The target is the CRISPR-associated endoribonuclease Cas2 from Mycoplasmoidaceae.

Target sequence: MRIIVMFDLPCTESKERKEYTIFHKELIKNGYTMIQYSIYSKIINFKEKTDSEIDKLKRKLPNDGNIRVLVITDKQYSDMRVILGNKNINEIYNSSERYVKI

Starting antibody Fv, with each chain numbered sequentially: VH: QVQLPESGPRLVKPSETLSLTCSVSGESINSQLAAWTWIRQHPGKGLEWIGNIFYNGNTNYSPSLKTRLTISIDTSKNQFYLRLNSATAADTAVYYCARWSIFMAGDVILYSGNPVWGQGTTVTVSS VL: DIVMTQSPLSLPVTPGEPASISCRSSQSFDDSDGFGLFDWYLQKPGQSPQLLIYLDDITASGVPDRFSGSGSGTYFTLKISRVEAEDVGVYYCMQSTQLPLTFGQGTKVEIK

Predicted starting complex, target first:
Amino acid sequence: MRIIVMFDLPCTESKERKEYTIFHKELIKNGYTMIQYSIYSKIINFKEKTDSEIDKLKRKLPNDGNIRVLVITDKQYSDMRVILGNKNINEIYNSSERYVKI
Amino acid sequence: QVQLPESGPRLVKPSETLSLTCSVSGESINSQLAAWTWIRQHPGKGLEWIGNIFYNGNTNYSPSLKTRLTISIDTSKNQFYLRLNSATAADTAVYYCARWSIFMAGDVILYSGNPVWGQGTTVTVSS
Amino acid sequence: DIVMTQSPLSLPVTPGEPASISCRSSQSFDDSDGFGLFDWYLQKPGQSPQLLIYLDDITASGVPDRFSGSGSGTYFTLKISRVEAEDVGVYYCMQSTQLPLTFGQGTKVEIK
Repeated sequence: MRIIVMFDLPCTESKERKEYTIFHKELIKNGYTMIQYSIYSKIINFKEKTDSEIDKLKRKLPNDGNIRVLVITDKQYSDMRVILGNKNINEIYNSSERYVKI
Repeated sequence: QVQLPESGPRLVKPSETLSLTCSVSGESINSQLAAWTWIRQHPGKGLEWIGNIFYNGNTNYSPSLKTRLTISIDTSKNQFYLRLNSATAADTAVYYCARWSIFMAGDVILYSGNPVWGQGTTVTVSS
Repeated sequence: DIVMTQSPLSLPVTPGEPASISCRSSQSFDDSDGFGLFDWYLQKPGQSPQLLIYLDDITASGVPDRFSGSGSGTYFTLKISRVEAEDVGVYYCMQSTQLPLTFGQGTKVEIK
């Protein structure tokens, strides 16, 4: 299972950018990997762990913005299509499939 | 595994252009999550950030080097380059390329650490 | 430019004992635009620098948990709970809050 965290946070004032940075740091500390700007993923063993993961994130929420959480299967994650650009190194190492091309 | 070997002349004459190539493997240089970076280390001294280039060709340069410095990118070769004009003995250093992780908070780019470093190449500027 | 000042510049250590290195910034990161990003690097002899700690206190992947970072304002500390012989080299602090990215002058750690 993969938990996907997606957000849109205000970042125009210095206090807002500080809160953005704190939330980014909190995601990294809880084992999330950034796959795009403001889109993070984490492998979880069971769907039942979703509420505990959300509760961990709620401890250090920014004061404003929109944060969404979606749980998908490893198969659904691996089937994600990149229609512009390339997968970054974090996606390559967190994939259920190994893409080692010479 | 991302690898970033540096290549180029090891000896440069004063007033000539110092030119280096960083060849990136294991990741596309077209990554939006990276700043493709040059760092140097002078003999017996610490580390100095030179500048970086992003996938879209935008650059940030150290103010002390900006007037002599050009960093460029070639996505078809998966390479980025350093050119430092009018070399002097003060430019003698070990030159590293690095992949620096970034994220954006609005329009502000934040350099979040977690770099991958090349092995470094020594460039000597002397007659 | 933000100046990063390390102390001590030379640190002889005995394996098994704790060690601590400090770094002071010329500007506070706590009150800057919320972007206080502070790293610690180890450069072992003949090697490229290696990330130990990033984002002030996050241990990098593969780095032993005997390494820890802390600090706020203008003052930041790297601690090694039990020094090992493999920990010798030059330690650098770095700020990535604003350009240019700037490093401390280094702390040489060596066995007594």

Every structure here, and every gain, loss or tie in binding, is computed rather than measured.

The first round changes VH Met104 to Lys in CDR-H3. The bottom line is improved predicted binding, making this the incumbent. Like methionine, lysine rests against the target's Tyr37 while its backbone hydrogen-bonds to Tyr20. Its charged tip may suit the surroundings better, but the unchanged contacts do not explain the gain.

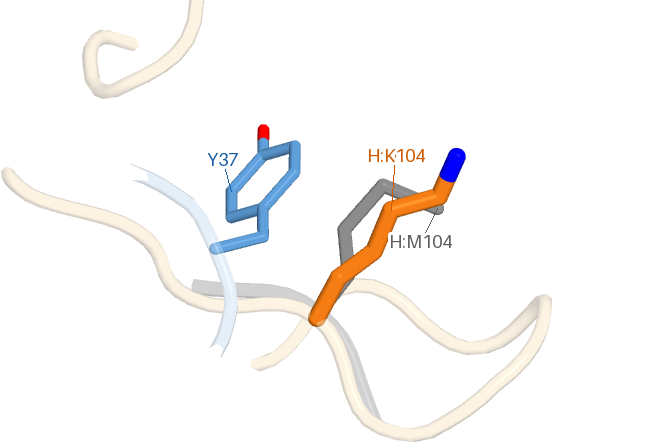
VH Met104 to Lys beside target Tyr37, with the old side chain gray, the new one orange and the target blue. Here and below, any dashes link polar atoms that lie close in one sampled model; some don't hold up in repeat predictions, and the text doesn't count them.

Next come VH Gly106 to Gln and Val108 to Ala, both in CDR-H3. Computed against the incumbent, the outcome is negative. Glutamine only grazes the target's Leu9, Cys11 and Thr12, while alanine gives up valine's packing against Arg17. Lost packing or lost glycine flexibility could be responsible.

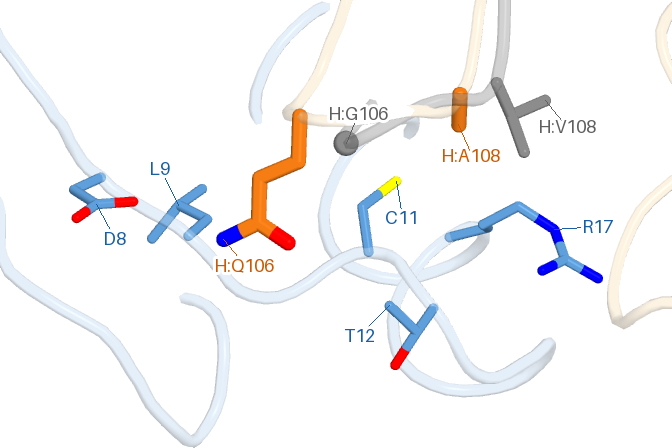
VH Gly106 to Gln and Val108 to Ala near target Leu9, Cys11, Thr12 and Arg17.

With VL Gly36 to Leu in CDR-L1, the predicted grip is no tighter or looser. Neither residue makes lasting contact with the target. Elsewhere, VH Leu33 picks up packing against target Ile35, but the incumbent stays.

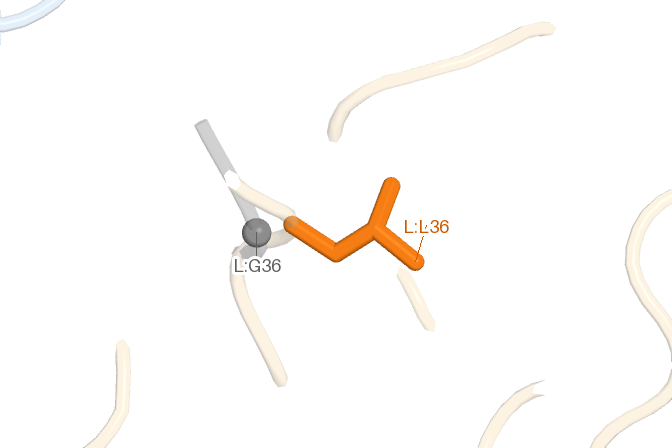
VL Gly36 to Leu, with no target residue close enough to draw.

For VH Ser28 to Thr in CDR-H1, the verdict is essentially unaffected predicted binding. Threonine keeps serine's packing against target Asn86 but loses the hydrogen bond, suggesting that this bond contributes little.

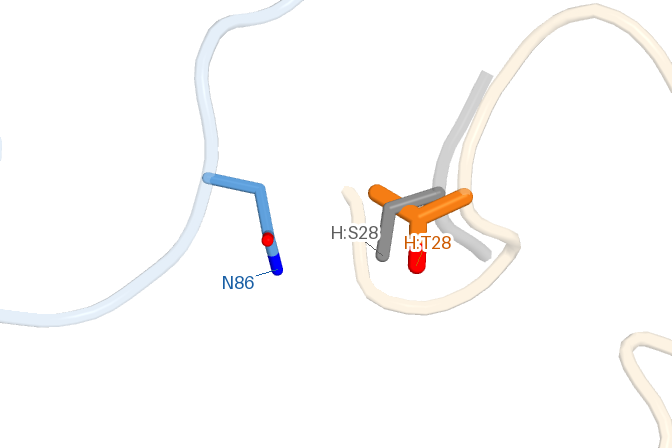
VH Ser28 to Thr beside target Asn86.

Pairing VH Lys104 to Phe with VL Asp33 to Gln, in CDR-L1, computes as a setback. Phenylalanine retains lysine's contacts with target Tyr20 and Tyr37. Glutamine brushes Ser14, where the incumbent's aspartate has no steady partner. The pose shifts and VH Phe103 loses its packing against target Thr21, but neither mutation can be blamed alone.

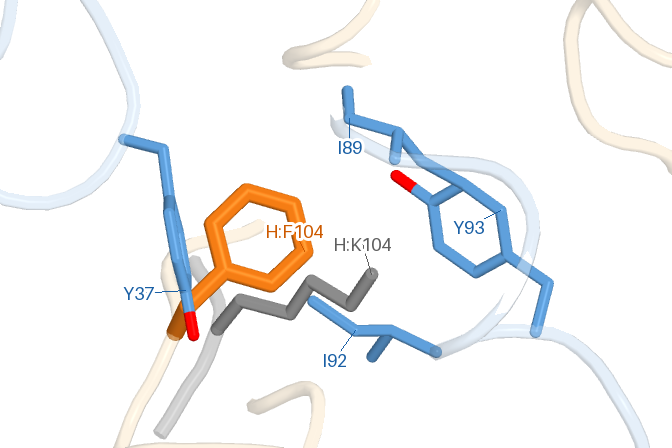
VH Lys104 to Phe, with the old binder laid onto the new pose, near target Tyr37, Ile89, Ile92 and Tyr93.

Changing VH Leu33 to Val in CDR-H1 loosens the predicted grip. Leucine lies against the target's Met34, Gln36, Tyr37 and Asn88, whereas valine keeps only Met34 and Asn88. Both are hydrophobic, so leucine's longer reach is probably what matters along this strand and its neighboring loop.

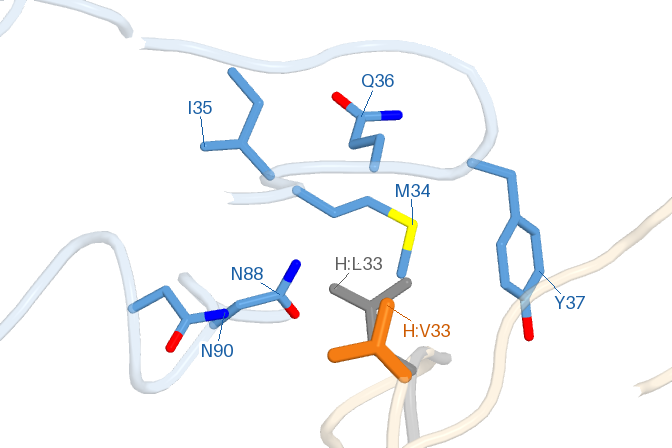
VH Leu33 to Val among target Met34, Gln36, Tyr37 and Asn88.

The bottom line on VH Glu27 to Tyr, also in CDR-H1, is little change in predicted binding. Glutamate packs against target Ile89 and hydrogen-bonds to its backbone. Tyrosine does both, adds a bond to the Lys87 backbone and spreads over Asn88 and Ile92. A richer set of contacts need not make a better design, and the incumbent stands.

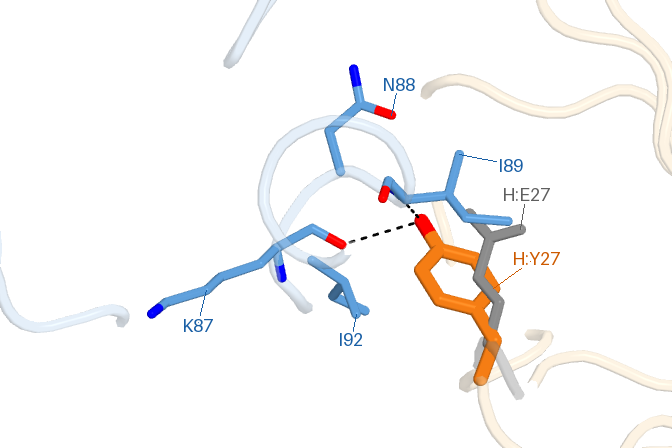
VH Glu27 to Tyr near target Lys87, Asn88, Ile89 and Ile92.

Against the incumbent, VL Asp33 to Arg computes as flat. Aspartate has no steady contact, and arginine merely skims target Arg17, while neighboring VL Ser32 gains a backbone hydrogen bond to that residue. Tolerance of a charge reversal suggests that this side chain is largely exposed to solvent.

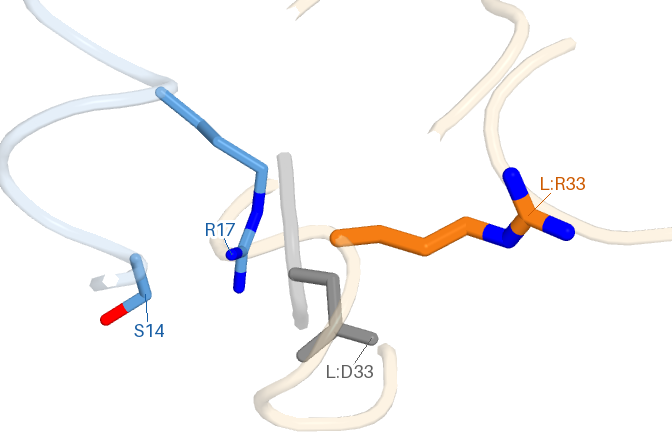
VL Asp33 to Arg near target Ser14 and Arg17.

The VH Ala105 to Pro variant, altered in CDR-H3, has a tighter predicted grip and becomes the incumbent. Alanine packs against target Cys11 and Tyr20, proline against Arg17 and Tyr20. VH Ser112 gains a hydrogen bond to target His24, while VH Lys104 loses its backbone bond to Tyr20. Proline's ring restricts the backbone and may hold the loop in a shape that fits this helix.

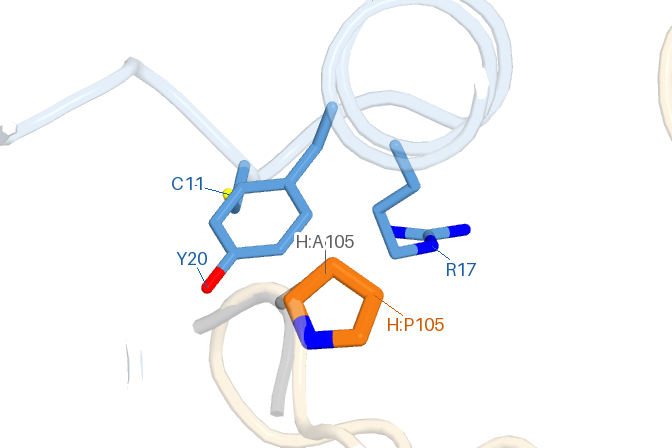
VH Ala105 to Pro near target Cys11, Arg17 and Tyr20.

VH Ser31 to Arg in CDR-H1 leaves predicted binding about the same. Serine scarcely reaches target Asn88, whereas arginine packs against it and forms a hydrogen bond. VH Asn30 gains a backbone bond to target Asn86, but VH Glu27 loses its bond to the Ile89 backbone, so the changes may cancel.

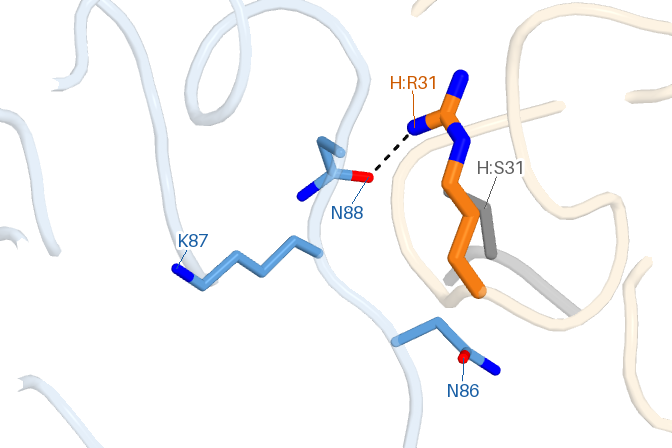
VH Ser31 to Arg near target Asn86, Lys87 and Asn88.

The computed outcome for VL Asp33 to Thr is neutral. In this incumbent, aspartate hydrogen-bonds to target Ser14, and threonine substitutes a backbone-mediated bond. New contacts from VL Ser32 to target Arg17 and from VL Leu37 to Thr21 bring no clear benefit, so aspartate stays.

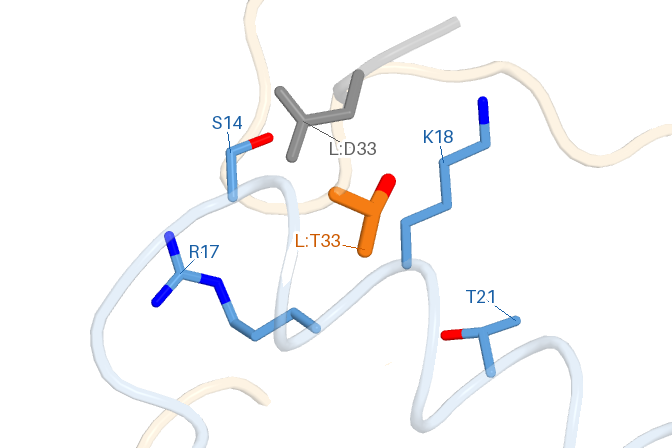
VL Asp33 to Thr, with the old binder laid onto the new pose, near target Ser14, Arg17, Lys18 and Thr21.

Combining VH Phe103 to Leu with Pro105 to Gly in CDR-H3 weakens the predicted grip. Leucine keeps target Thr21 and His24 but loses Tyr20 and Met34. Glycine abandons proline's packing against Arg17 and Tyr20, only brushing Tyr37. Nearby contacts rearrange, and the bond from VH Ser112 to target His24 disappears. A smaller side chain and a floppier loop could both contribute.

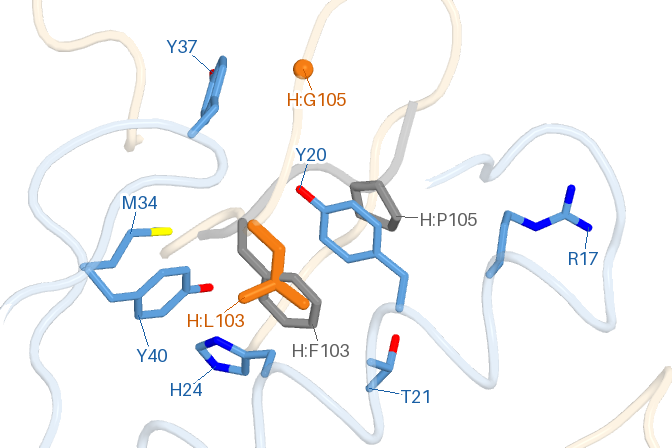
VH Phe103 to Leu and Pro105 to Gly near target Arg17, Tyr20, Thr21, His24 and Met34.

The verdict on VH Ser31 to Tyr is no appreciable change in predicted binding. Like arginine, tyrosine turns a glancing contact with target Asn88 into packing and a hydrogen bond. However, VH Leu33 stops packing against Asn88, so one contact may simply replace another.

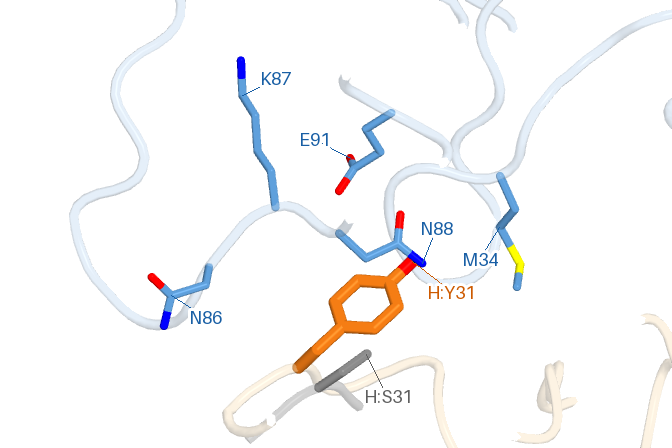
VH Ser31 to Tyr near target Met34, Asn86 and Asn88.

Together, VH Gln32 to Glu in CDR-H1 and VH Phe103 to Tyr compute as an improvement, giving a new incumbent. Glutamate preserves the backbone hydrogen bond to target Tyr37. Tyrosine keeps the ring's packing against Tyr20, Thr21, His24 and Met34 and adds a hydrogen bond to Thr21. The pose shifts, bringing VH Pro105 against target Cys11 and VL Leu37 against Thr21. The added hydroxyl is an appealing explanation, but neither mutation is tested alone.

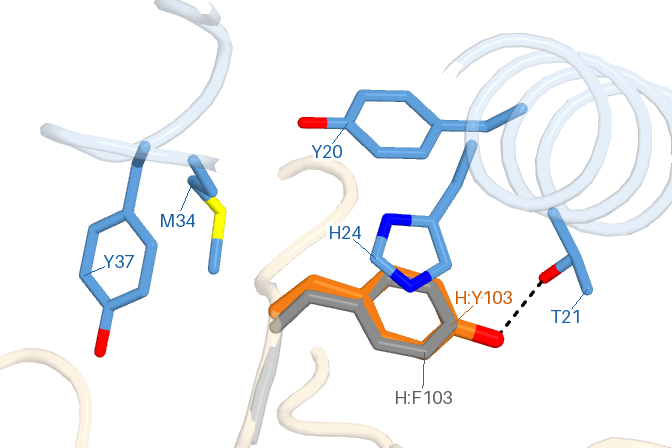
VH Phe103 to Tyr among target Tyr20, Thr21, His24, Met34 and Tyr37.

With VH Tyr103 to Leu and Pro105 to Val, the predicted grip is far looser. Leucine reaches target Tyr37 but loses both packing and hydrogen bonding at Thr21, while valine loses Cys11. The pose moves, separating VH Leu33 from target Ile35 and Gln36 and breaking the bond from VH Ser112 to His24. Removing the aromatic ring and the proline together again appears costly, though their shares remain unknown.

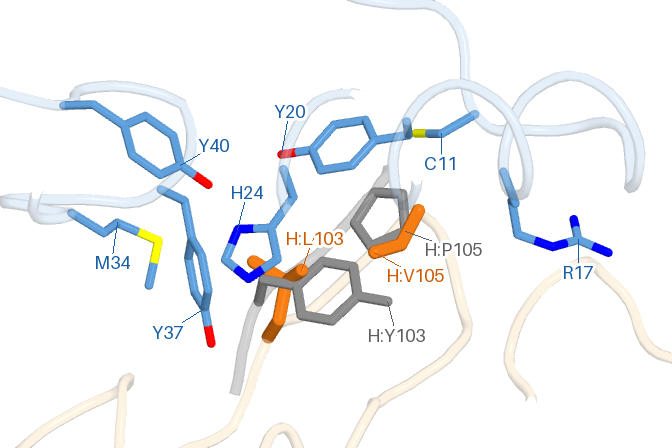
VH Tyr103 to Leu and Pro105 to Val near target Cys11, Arg17, Tyr20, His24, Met34 and Tyr37.

VL Gly36 to Leu returns on the current incumbent, and the bottom line is poorer predicted binding. The position still has no lasting target contact, yet VL Asp31 loses its backbone bond to target Ser14 and VL Tyr54 its packing against Ile28. The effect is presumably indirect, through loop shape, and shows that a mutation tolerated in one background can hurt in another.

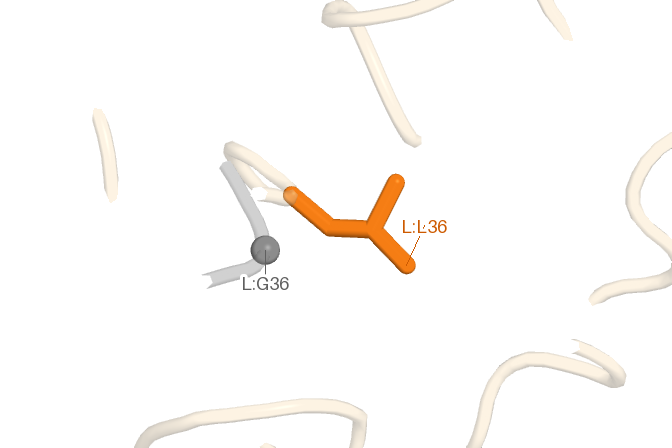
VL Gly36 to Leu, with no target residue within drawing range.

The best design carries VH Gln32 to Glu, Phe103 to Tyr, Met104 to Lys and Ala105 to Pro. It is predicted to bind far better than the start, with a confidently modelled interface.

Final sequence: VH: QVQLPESGPRLVKPSETLSLTCSVSGESINSELAAWTWIRQHPGKGLEWIGNIFYNGNTNYSPSLKTRLTISIDTSKNQFYLRLNSATAADTAVYYCARWSIYKPGDVILYSGNPVWGQGTTVTVSS VL: DIVMTQSPLSLPVTPGEPASISCRSSQSFDDSDGFGLFDWYLQKPGQSPQLLIYLDDITASGVPDRFSGSGSGTYFTLKISRVEAEDVGVYYCMQSTQLPLTFGQGTKVEIK

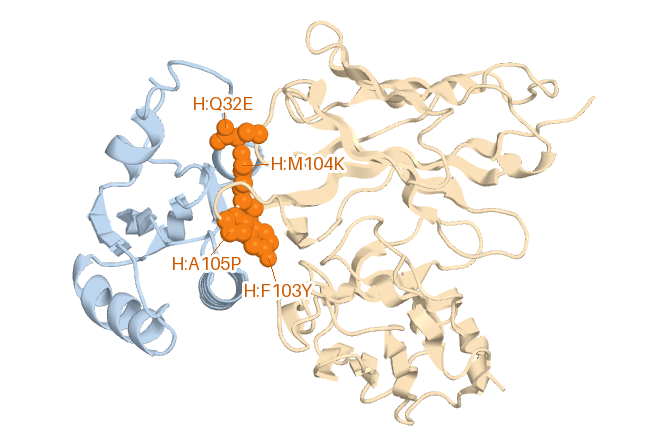
The final complex, with the target pale blue, the binder pale orange and the mutated side chains as orange spheres.

The predictions favor a CDR-H3 fitted to the target's Arg17 to His24 helical face: an aromatic residue at VH 103, with tyrosine able to bond to Thr21, proline at VH 105, and lysine at VH 104 against Tyr37. VH 33 needs leucine's reach across target Met34 to Tyr37. In CDR-L2, VL Asp56 and Asp57 pair with target Lys25, Asp57 also pairs with Lys29, and VL Ile58 packs against Ile28, although no round tests these positions.

The predictions discourage shortening VH Leu33, replacing the residues at VH 103 and 105 together with aliphatic ones or glycine, and putting leucine at VL 36 in the final background. VH Gly106 and Val108 are also best kept, on the evidence of a joint change. VH 27, 28 and 31 and VL 33 tolerate the single mutations tried, but extra contacts there bring no predicted gain.